Interface mutations in a nanobody designed against the GGDEF domain of Escherichia coli DgcF

Target, the GGDEF domain of the probable diguanylate cyclase DgcF: QHLTVMLLDIDYFKSINDNYGHECGDKVLSVFARHIQKIVGDKGLVARMGGEEFAVAVPSVNPVDGLLMAEKIRKGVELQPFTWQQKTLYLTVSIGVGSGRASYLTLTDDFNKLMVEADTCLYRSKKDGRNRTSTMRY

Starting nanobody: EVQLVESGGGLVQPGRSLTLSCAASGFDISEAAVGWYRQAPGKQRELVAAIFASEIKYADSVKGRFTISRDNAKNSIYLQMNSLRPEDTALYYCAAGELRGRRLTKYWGQGTQVTVSS

A model of the two together, with the target as the first chain:
């Protein structure tokens, strides 16, 4: 049985807060959360980490479909401008994906392994220029 | 603090039914993978049934006889057990895995005993 885990980080979020204030940043986070939830739907669980990072866990989704879902999230963000007080902001997101086999008996351990993978991939997405999804080979 | 409290166990005759309930507090079950597990004396704990998002999974030994459900408004998880057999005798645990941030945290109840015997 497969589990797909994603880590998502809004690109340059500190700059949004710095340039437009925390109220704008909070609105960006709200819009982002809604967008992720819309695409993930009832197929998975979504959690926000205390900053601009989000985590997604989707059961019974193979690596190919997991990558497609992550890319749908990323492209949706890229293609939809955000409006704040008559200004248009273009936002992007970097995503790391971990995918592998999992069991309900060992779900926490399986998740943790895949989260380490997703975290490594998220770091690579940022290093490679942001606004991209990365996965491990295989 | 997180709590999972099971109820509804007991002694029943073969062929009868029981409903187990699990009341959750301290977290939102709609944001968790939830399930029922059981452990018979001298055996390893095994999955009985789980809900993870829209996916529902049953152990082969209980398919067609047991039904897992949840009521998000009551923050509760249920296991309807029909056509009970002596081999269903076990300590039944409610469990949840909550995705909070980067962690999936597993919570366990104390268990409720189900004994199927004449």

The target site centred on a hydrophobic surface formed by strand residues Leu45, Ala47 and Met49 and helix residues Leu107, Phe111 and Met115. Binder CDR2 lay over target Leu45 and Pro59 and hydrogen-bonded to the Asp42 backbone, while framework and CDR residues surrounded Tyr104 in a target loop. CDR3 covered target Phe111 and reached the acidic pair Glu53 and Asp119.

All structures and binding outcomes were computed from models of the complex rather than measured. Numbering ran sequentially along each chain, not by an antibody scheme. Each mutant was made from and compared with the current lead, initially the starting nanobody, and all mutations were in the binder.

Mutant 1. Changing glutamate 31 to tryptophan, serine 54 to glutamate and leucine 104 to tyrosine probably weakened predicted binding. Binder Trp31 reached target Gln37, and the new tyrosine added target Thr108 and Asn112. However, position 54 lost a hydrogen bond to the target Asp42 backbone, and binder Phe52 lost contact with target Leu107. These losses may have outweighed the gains, and the current lead stayed.

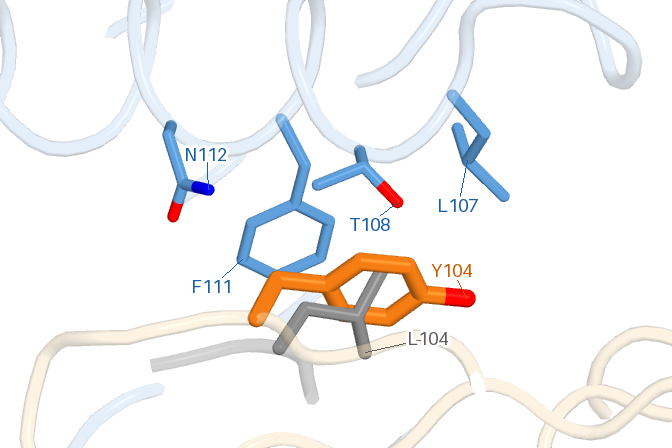
Leucine 104 to tyrosine, with the old side chain in gray, the new one in orange and target Leu107, Thr108, Phe111 and Asn112 in blue. Dashes in these pictures mark polar contacts in a single prediction; the description keeps to bonds found in a majority of the models.

Mutant 2. Mutating glycine 101 to glutamate made predicted binding far weaker. The glycine had grazed target Ala47, Arg48, Met49 and Ala55, whereas the mutant could not be placed reliably and was dropped. No contacts were available to explain this, but a carboxylate may be poorly suited to a largely nonpolar patch near target Glu53 and Asp119.

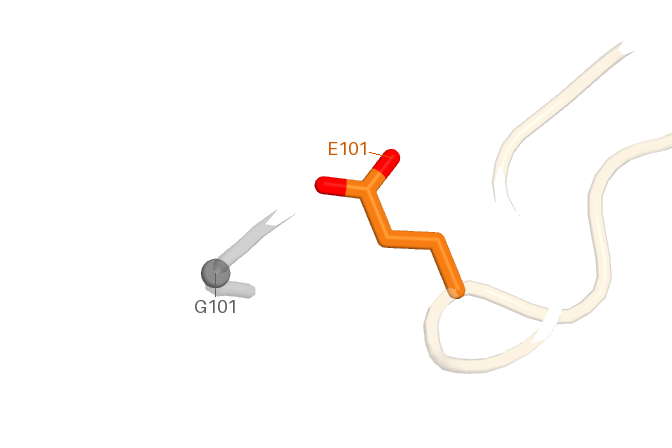
Glycine 101 to glutamate, with the old binder superimposed on the new pose and no target residue near enough to draw.

Mutant 3. Together, glutamate 31 to asparagine, lysine 57 to phenylalanine, leucine 99 to isoleucine and arginine 100 to serine left predicted binding about unchanged. Binder Asn31 gained a hydrogen bond to the target Val46 backbone, and Phe57 lay against target Tyr104 as the lysine had. Binder Tyr37 and Ser54 lost hydrogen bonds to the target backbone, possibly cancelling any gain. The set was not kept.

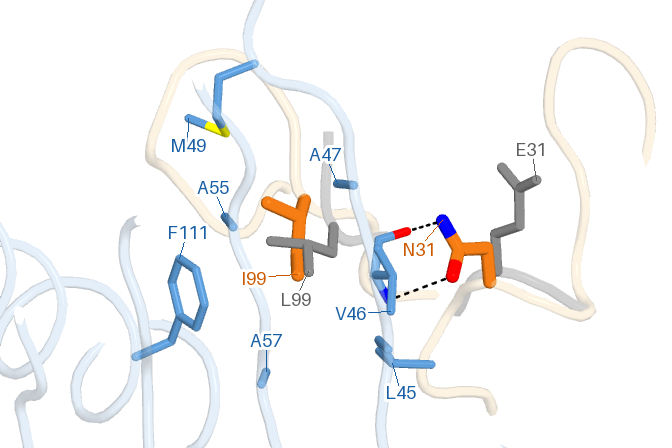
Leucine 99 to isoleucine and glutamate 31 to asparagine, with target Leu45, Val46, Ala47 and Phe111.

Mutant 4. On its own, leucine 99 to isoleucine came out ahead in the prediction and became the current lead. This CDR3 residue kept target Ala47 and Phe111 but gave up Leu45 and Ala55. Binder Phe52, Arg103 and Leu104 newly reached target Ala57, Asn112 and Thr108, respectively. The β-branched side chain may have seated the surrounding loops better, a benefit apparently masked in mutant 3.

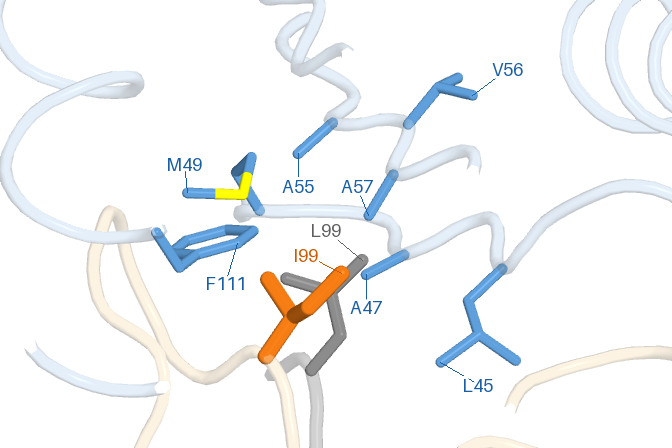
Leucine 99 to isoleucine, with target Leu45, Ala47, Met49, Ala55 and Phe111.

Mutant 5. Predicted binding was far weaker with phenylalanine 52 to valine, glycine 101 to tryptophan and arginine 103 to threonine, and none was retained. Binder Val52 lost target Leu3, Ala57 and Leu107, and binder Glu55 lost its hydrogen bond to target Tyr104. Positions 101 and 103 kept their previous contacts. Removing the aromatic ring from the hydrophobic surface was a plausible cause, although it was not isolated.

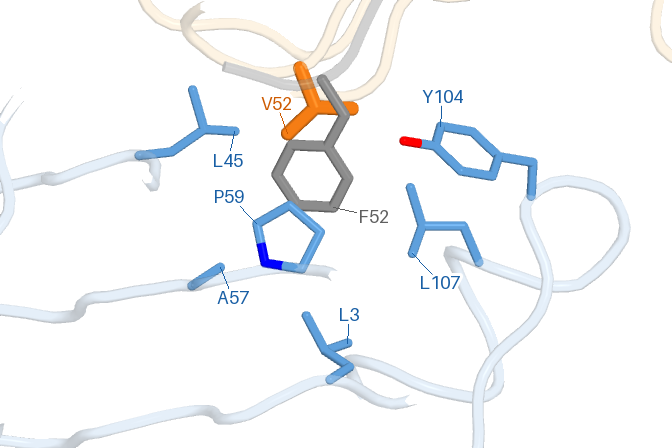
Phenylalanine 52 to valine, with target Leu3, Leu45, Ala57, Pro59, Tyr104 and Leu107.

Mutant 6. With glutamate 31 to isoleucine, alanine 33 to valine and glutamate 55 to aspartate, predicted binding was slightly stronger, and all three entered the current lead. Binder Val33 rested against target Tyr104 and Leu107, where alanine had only skimmed the surface. Ile31 remained marginal, and the shorter Asp55 kept target Pro59 and Ser60 but lost hydrogen bonds to Gln1 and Tyr104. Added nonpolar contact from CDR1 may have tipped the balance.

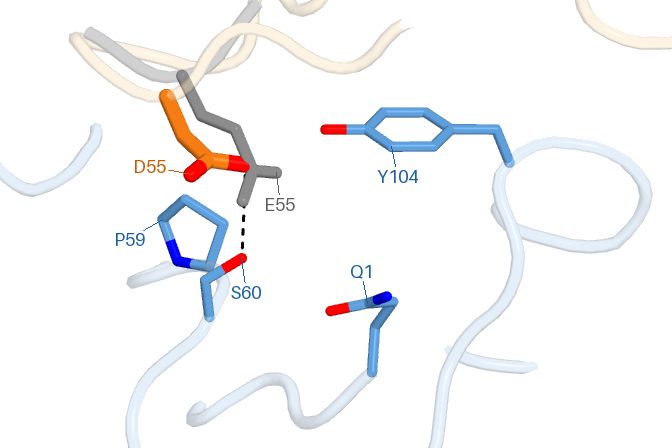
Glutamate 55 to aspartate, with target Gln1, Pro59, Ser60 and Tyr104.

Mutant 7. The combination of alanine 50 to leucine, glycine 101 to valine and arginine 102 to isoleucine came out far behind in the prediction and was discarded. Binder Ile102 still touched target Met49 and Met115 but could not form the salt bridges to Glu53 and Asp119. Binder Val33 and Tyr37 also lost contacts with target Tyr104, perhaps through crowding by Leu50. Either loss could have contributed.

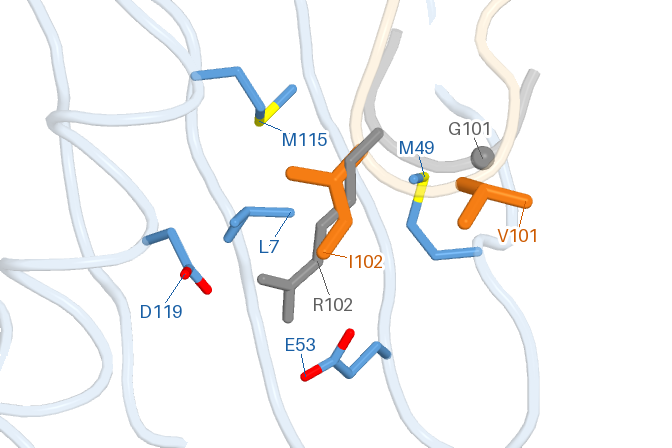
Arginine 102 to isoleucine and glycine 101 to valine, with target Met49, Glu53, Met115 and Asp119.

Mutant 8. Serine 54 to histidine made little difference to predicted binding and was not adopted. The main-chain hydrogen bond with target Asp42 persisted, while the other bond to that residue gave way to one with the target Lys43 backbone. This exchange suggested some freedom in the choice of polar side chain.

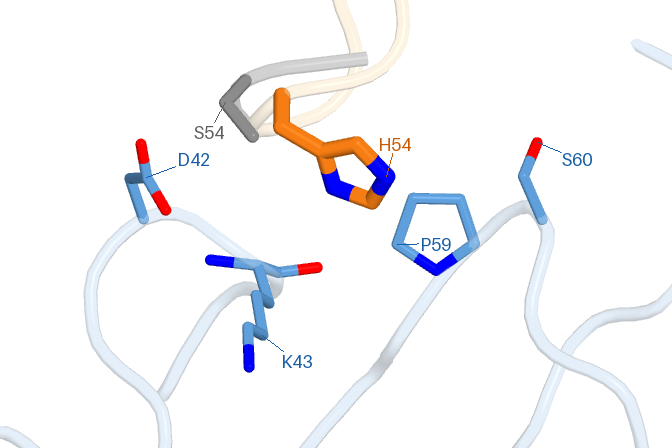
Serine 54 to histidine, with target Asp42, Lys43, Pro59 and Ser60.

Mutant 9. Isoleucine 29 to valine came out level in the prediction, leaving the current lead in place. Neither residue made sustained contact with the target from this CDR1 position. Contacts elsewhere with target Lys43 and Thr108 lapsed without evident cost.

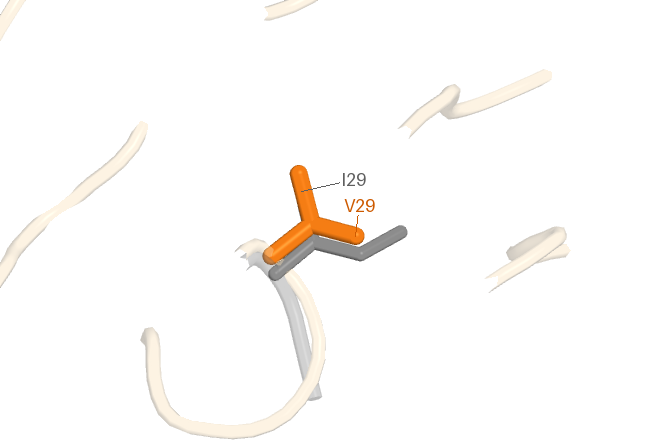
Isoleucine 29 to valine, with no target residue near enough to draw.

Mutant 10. Changing glycine 97 to serine, glycine 101 to serine, arginine 102 to lysine and lysine 106 to arginine gave stronger predicted binding, and this mutant became the current lead. Binder Lys102 preserved the salt bridges to target Glu53 and Asp119 and added Leu7 to its contacts with Met49 and Met115. Arg106 kept the hydrogen bond to the target Tyr104 backbone. The serines added no contacts, although replacing glycines may have stiffened CDR3. The individual contributions were not separated.

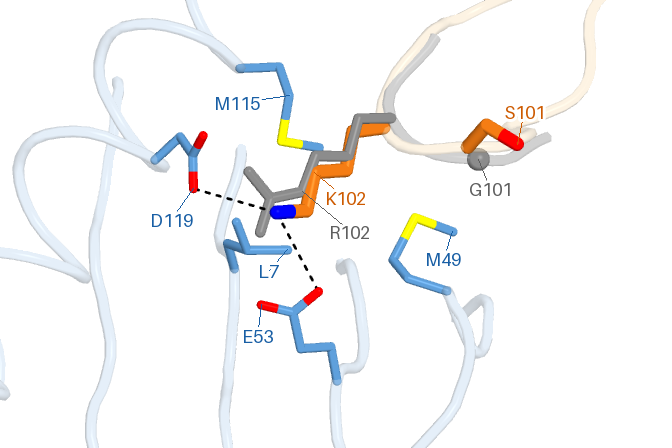
Arginine 102 to lysine and glycine 101 to serine, with target Leu7, Met49, Glu53, Met115 and Asp119.

Mutant 11. After valine 33 to glutamine, aspartate 55 to glutamate, isoleucine 99 to leucine and lysine 102 to tyrosine, predicted binding was about the same. Binder Tyr102 gave up the salt bridges but hydrogen-bonded to target Glu53 and still lay against Leu7 and Met49. Binder Glu55 regained target Gln1. In this combination, a neutral hydrogen-bond donor seemed able to stand in for lysine. The current lead was retained.

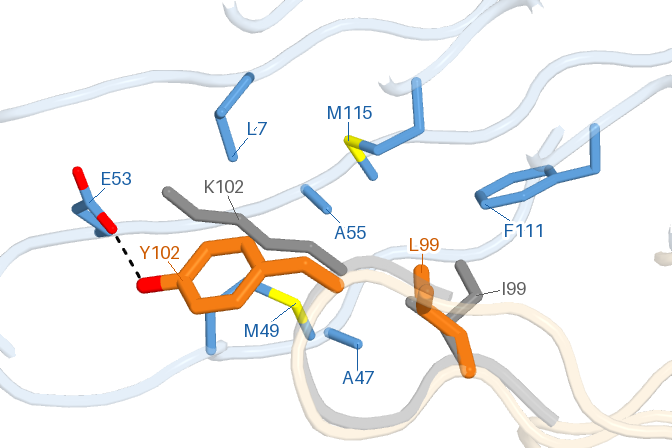
Lysine 102 to tyrosine and isoleucine 99 to leucine, with target Leu7, Ala47, Met49, Glu53 and Phe111.

Mutant 12. Valine 33 to isoleucine, serine 101 to valine and leucine 104 to isoleucine came out behind in the prediction and were not kept. Binder Ile33 added target Leu45, but Ile104 no longer reached target Leu107. Val101 remained peripheral, while binder Lys102 lost target Met49 and Arg103 lost target Asn112. The new β-branched residues in CDR3 may have disturbed the fit of that loop.

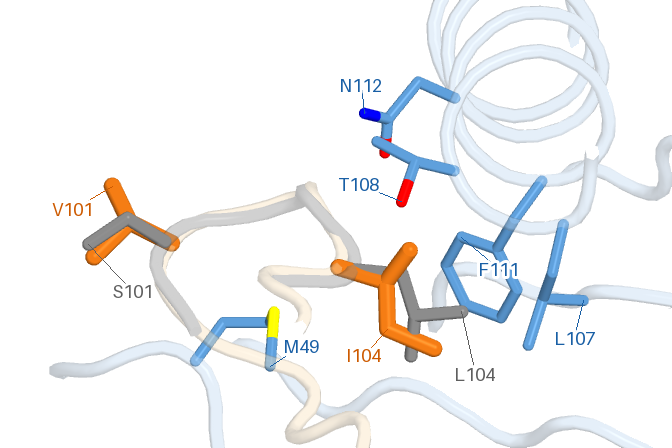
Leucine 104 to isoleucine and serine 101 to valine, with target Met49, Leu107, Thr108, Phe111 and Asn112.

Mutant 13. With alanine 50 to tyrosine, alanine 53 to lysine, serine 54 to histidine and lysine 102 to methionine, predicted binding was far weaker. No dependable binding geometry emerged, so new contacts could not be assigned, and the mutant was dropped. Histidine had been tolerated in mutant 8. Likelier causes were bulk replacing the alanines beside target Tyr104 and Gly44, or the loss of a polar partner for target Glu53 and Asp119.

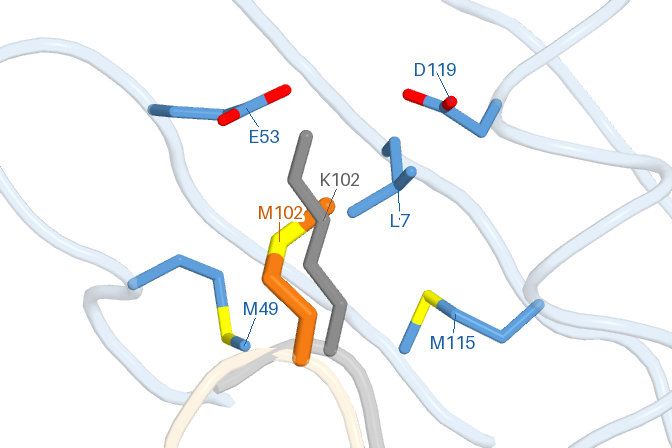
Lysine 102 to methionine, with target Leu7, Met49, Glu53, Met115 and Asp119.

Mutant 14. Aspartate 28 to threonine, phenylalanine 52 to methionine, lysine 57 to tyrosine and serine 101 to phenylalanine left predicted binding essentially unchanged and were not carried forward. Binder Met52 kept the ring's contacts apart from target Leu3, suggesting that a long nonpolar chain could substitute. Tyr57 stayed against target Tyr104, and Thr28 lay outside the interface. Binder Phe101 only brushed target Met49, which argued against size alone as the explanation for mutant 2.

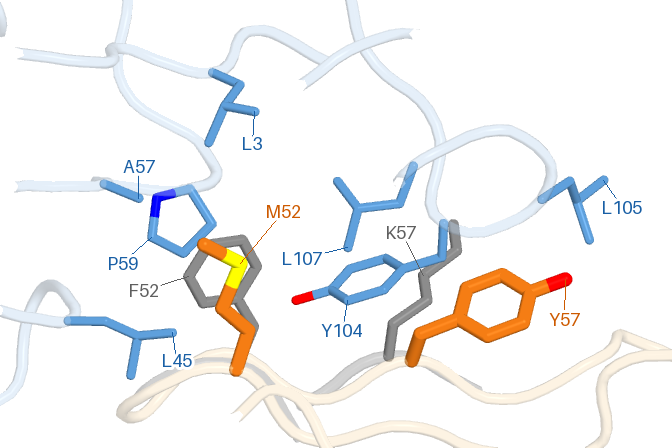
Phenylalanine 52 to methionine and lysine 57 to tyrosine, with target Leu3, Leu45, Ala57, Pro59 and Tyr104.

Mutant 15. Combining aspartate 55 to glutamate, lysine 57 to phenylalanine, lysine 102 to arginine and arginine 106 to lysine weakened predicted binding, so the current lead stood. Binder Arg102 kept the salt bridges but lost target Met49. Although Glu55 gained a hydrogen bond to target Tyr104, binder positions 37 and 106 lost theirs to its backbone. A looser hold on that loop may have contributed.

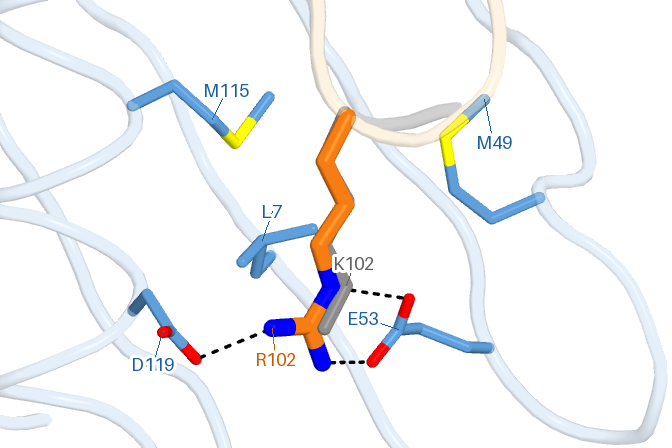
Lysine 102 to arginine, with target Leu7, Met49, Glu53, Met115 and Asp119.

Mutant 16. The mutant carrying aspartate 55 to threonine, isoleucine 99 to glutamine and arginine 106 to methionine fell behind in the prediction and was set aside. Binder Thr55 lost the hydrogen bond to target Ser60, and the polar Gln99 kept target Phe111 but lost Ala47 and Met49. The Met106 side chain could not donate a hydrogen bond to the target Tyr104 backbone. Each mutation removed an interaction, so none could be singled out.

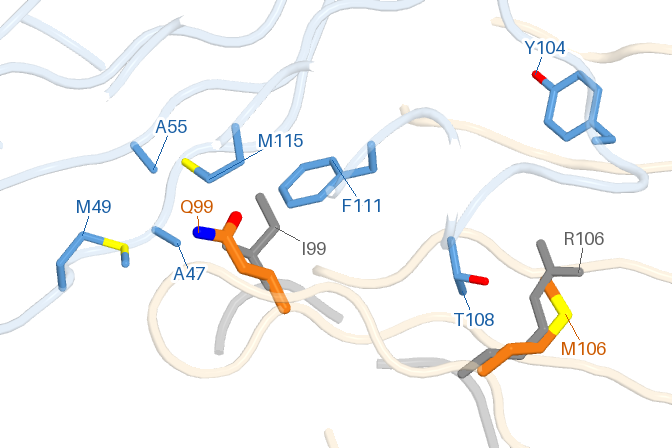
Isoleucine 99 to glutamine and arginine 106 to methionine, with target Ala47, Met49, Tyr104, Thr108 and Phe111.

Mutant 17. Isoleucine 29 to valine, now in the mutant 10 background, again had no appreciable effect on predicted binding and was not kept. The position remained outside the interface. Binder Tyr37 lost its hydrogen bond to the target Tyr104 backbone, suggesting that this bond alone was dispensable.

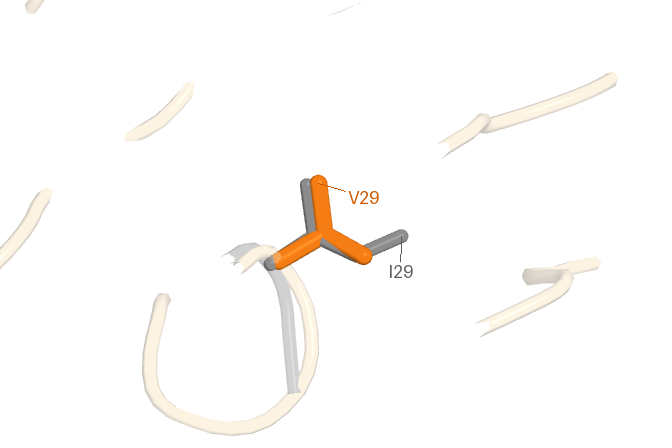
Isoleucine 29 to valine, with no target residue within drawing range.

Mutant 18. Serine 54 to tryptophan, arginine 103 to asparagine and leucine 104 to serine gave far weaker predicted binding and were rejected. Binder Ser104 kept target Phe111 and the backbone hydrogen bond to Asn112 but lost Leu107 and Thr108. Asn103 scarcely reached target Asn112, and Trp54 kept the main-chain pairing with target Asp42 but not the serine's additional hydrogen bond. Reduced coverage of the target helix was a plausible contributor.

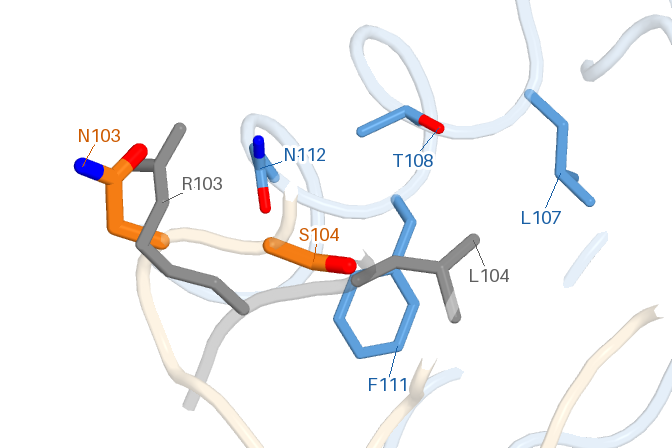
Leucine 104 to serine and arginine 103 to asparagine, with target Leu107, Thr108, Phe111 and Asn112.

Mutant 10 was the best design overall, with a confidently modelled interface and far stronger predicted binding than the starting nanobody. It carried Ile99 from mutant 4, Ile31, Val33 and Asp55 from mutant 6, and its own Ser97, Ser101, Lys102 and Arg106.

Final nanobody: EVQLVESGGGLVQPGRSLTLSCAASGFDISIAVVGWYRQAPGKQRELVAAIFASDIKYADSVKGRFTISRDNAKNSIYLQMNSLRPEDTALYYCAASEIRSKRLTRYWGQGTQVTVSS

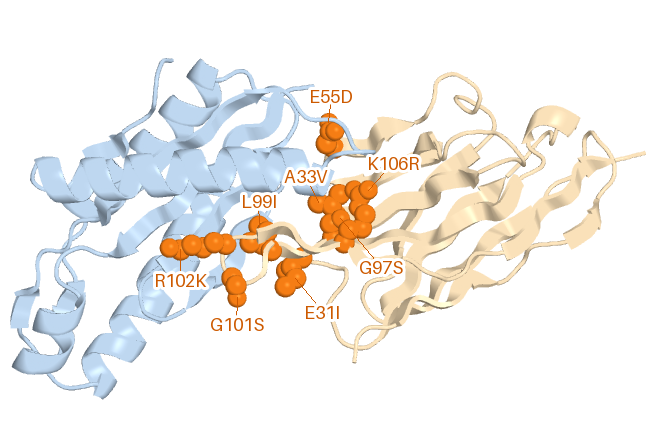
The final complex, with the target in pale blue, the binder in pale orange and side chains differing from the start as orange spheres.

The predictions favored nonpolar coverage of the target's strands and helix. This came from a large hydrophobic residue at binder position 52, phenylalanine or possibly methionine, together with isoleucine at 99, leucine at 104 and, less certainly, valine at 33. At binder position 102 they favored a long side chain with a polar tip, able to cross target Met49 and reach the acidic pair. Lysine served in the best design, with arginine and tyrosine as plausible alternatives. Binder Ala50 and a basic donor at 106 suited the target Tyr104 loop, while Ser54 and an acidic residue at 55 supplied hydrogen bonds to target Asp42 and Ser60.

The clearest single change to avoid was glutamate at binder position 101. On evidence from combined mutations only, the predictions also disfavored valine at 52, glutamine at 99, purely nonpolar residues at 102 or 106, replacement of Leu104, and bulky residues at 50 or 53.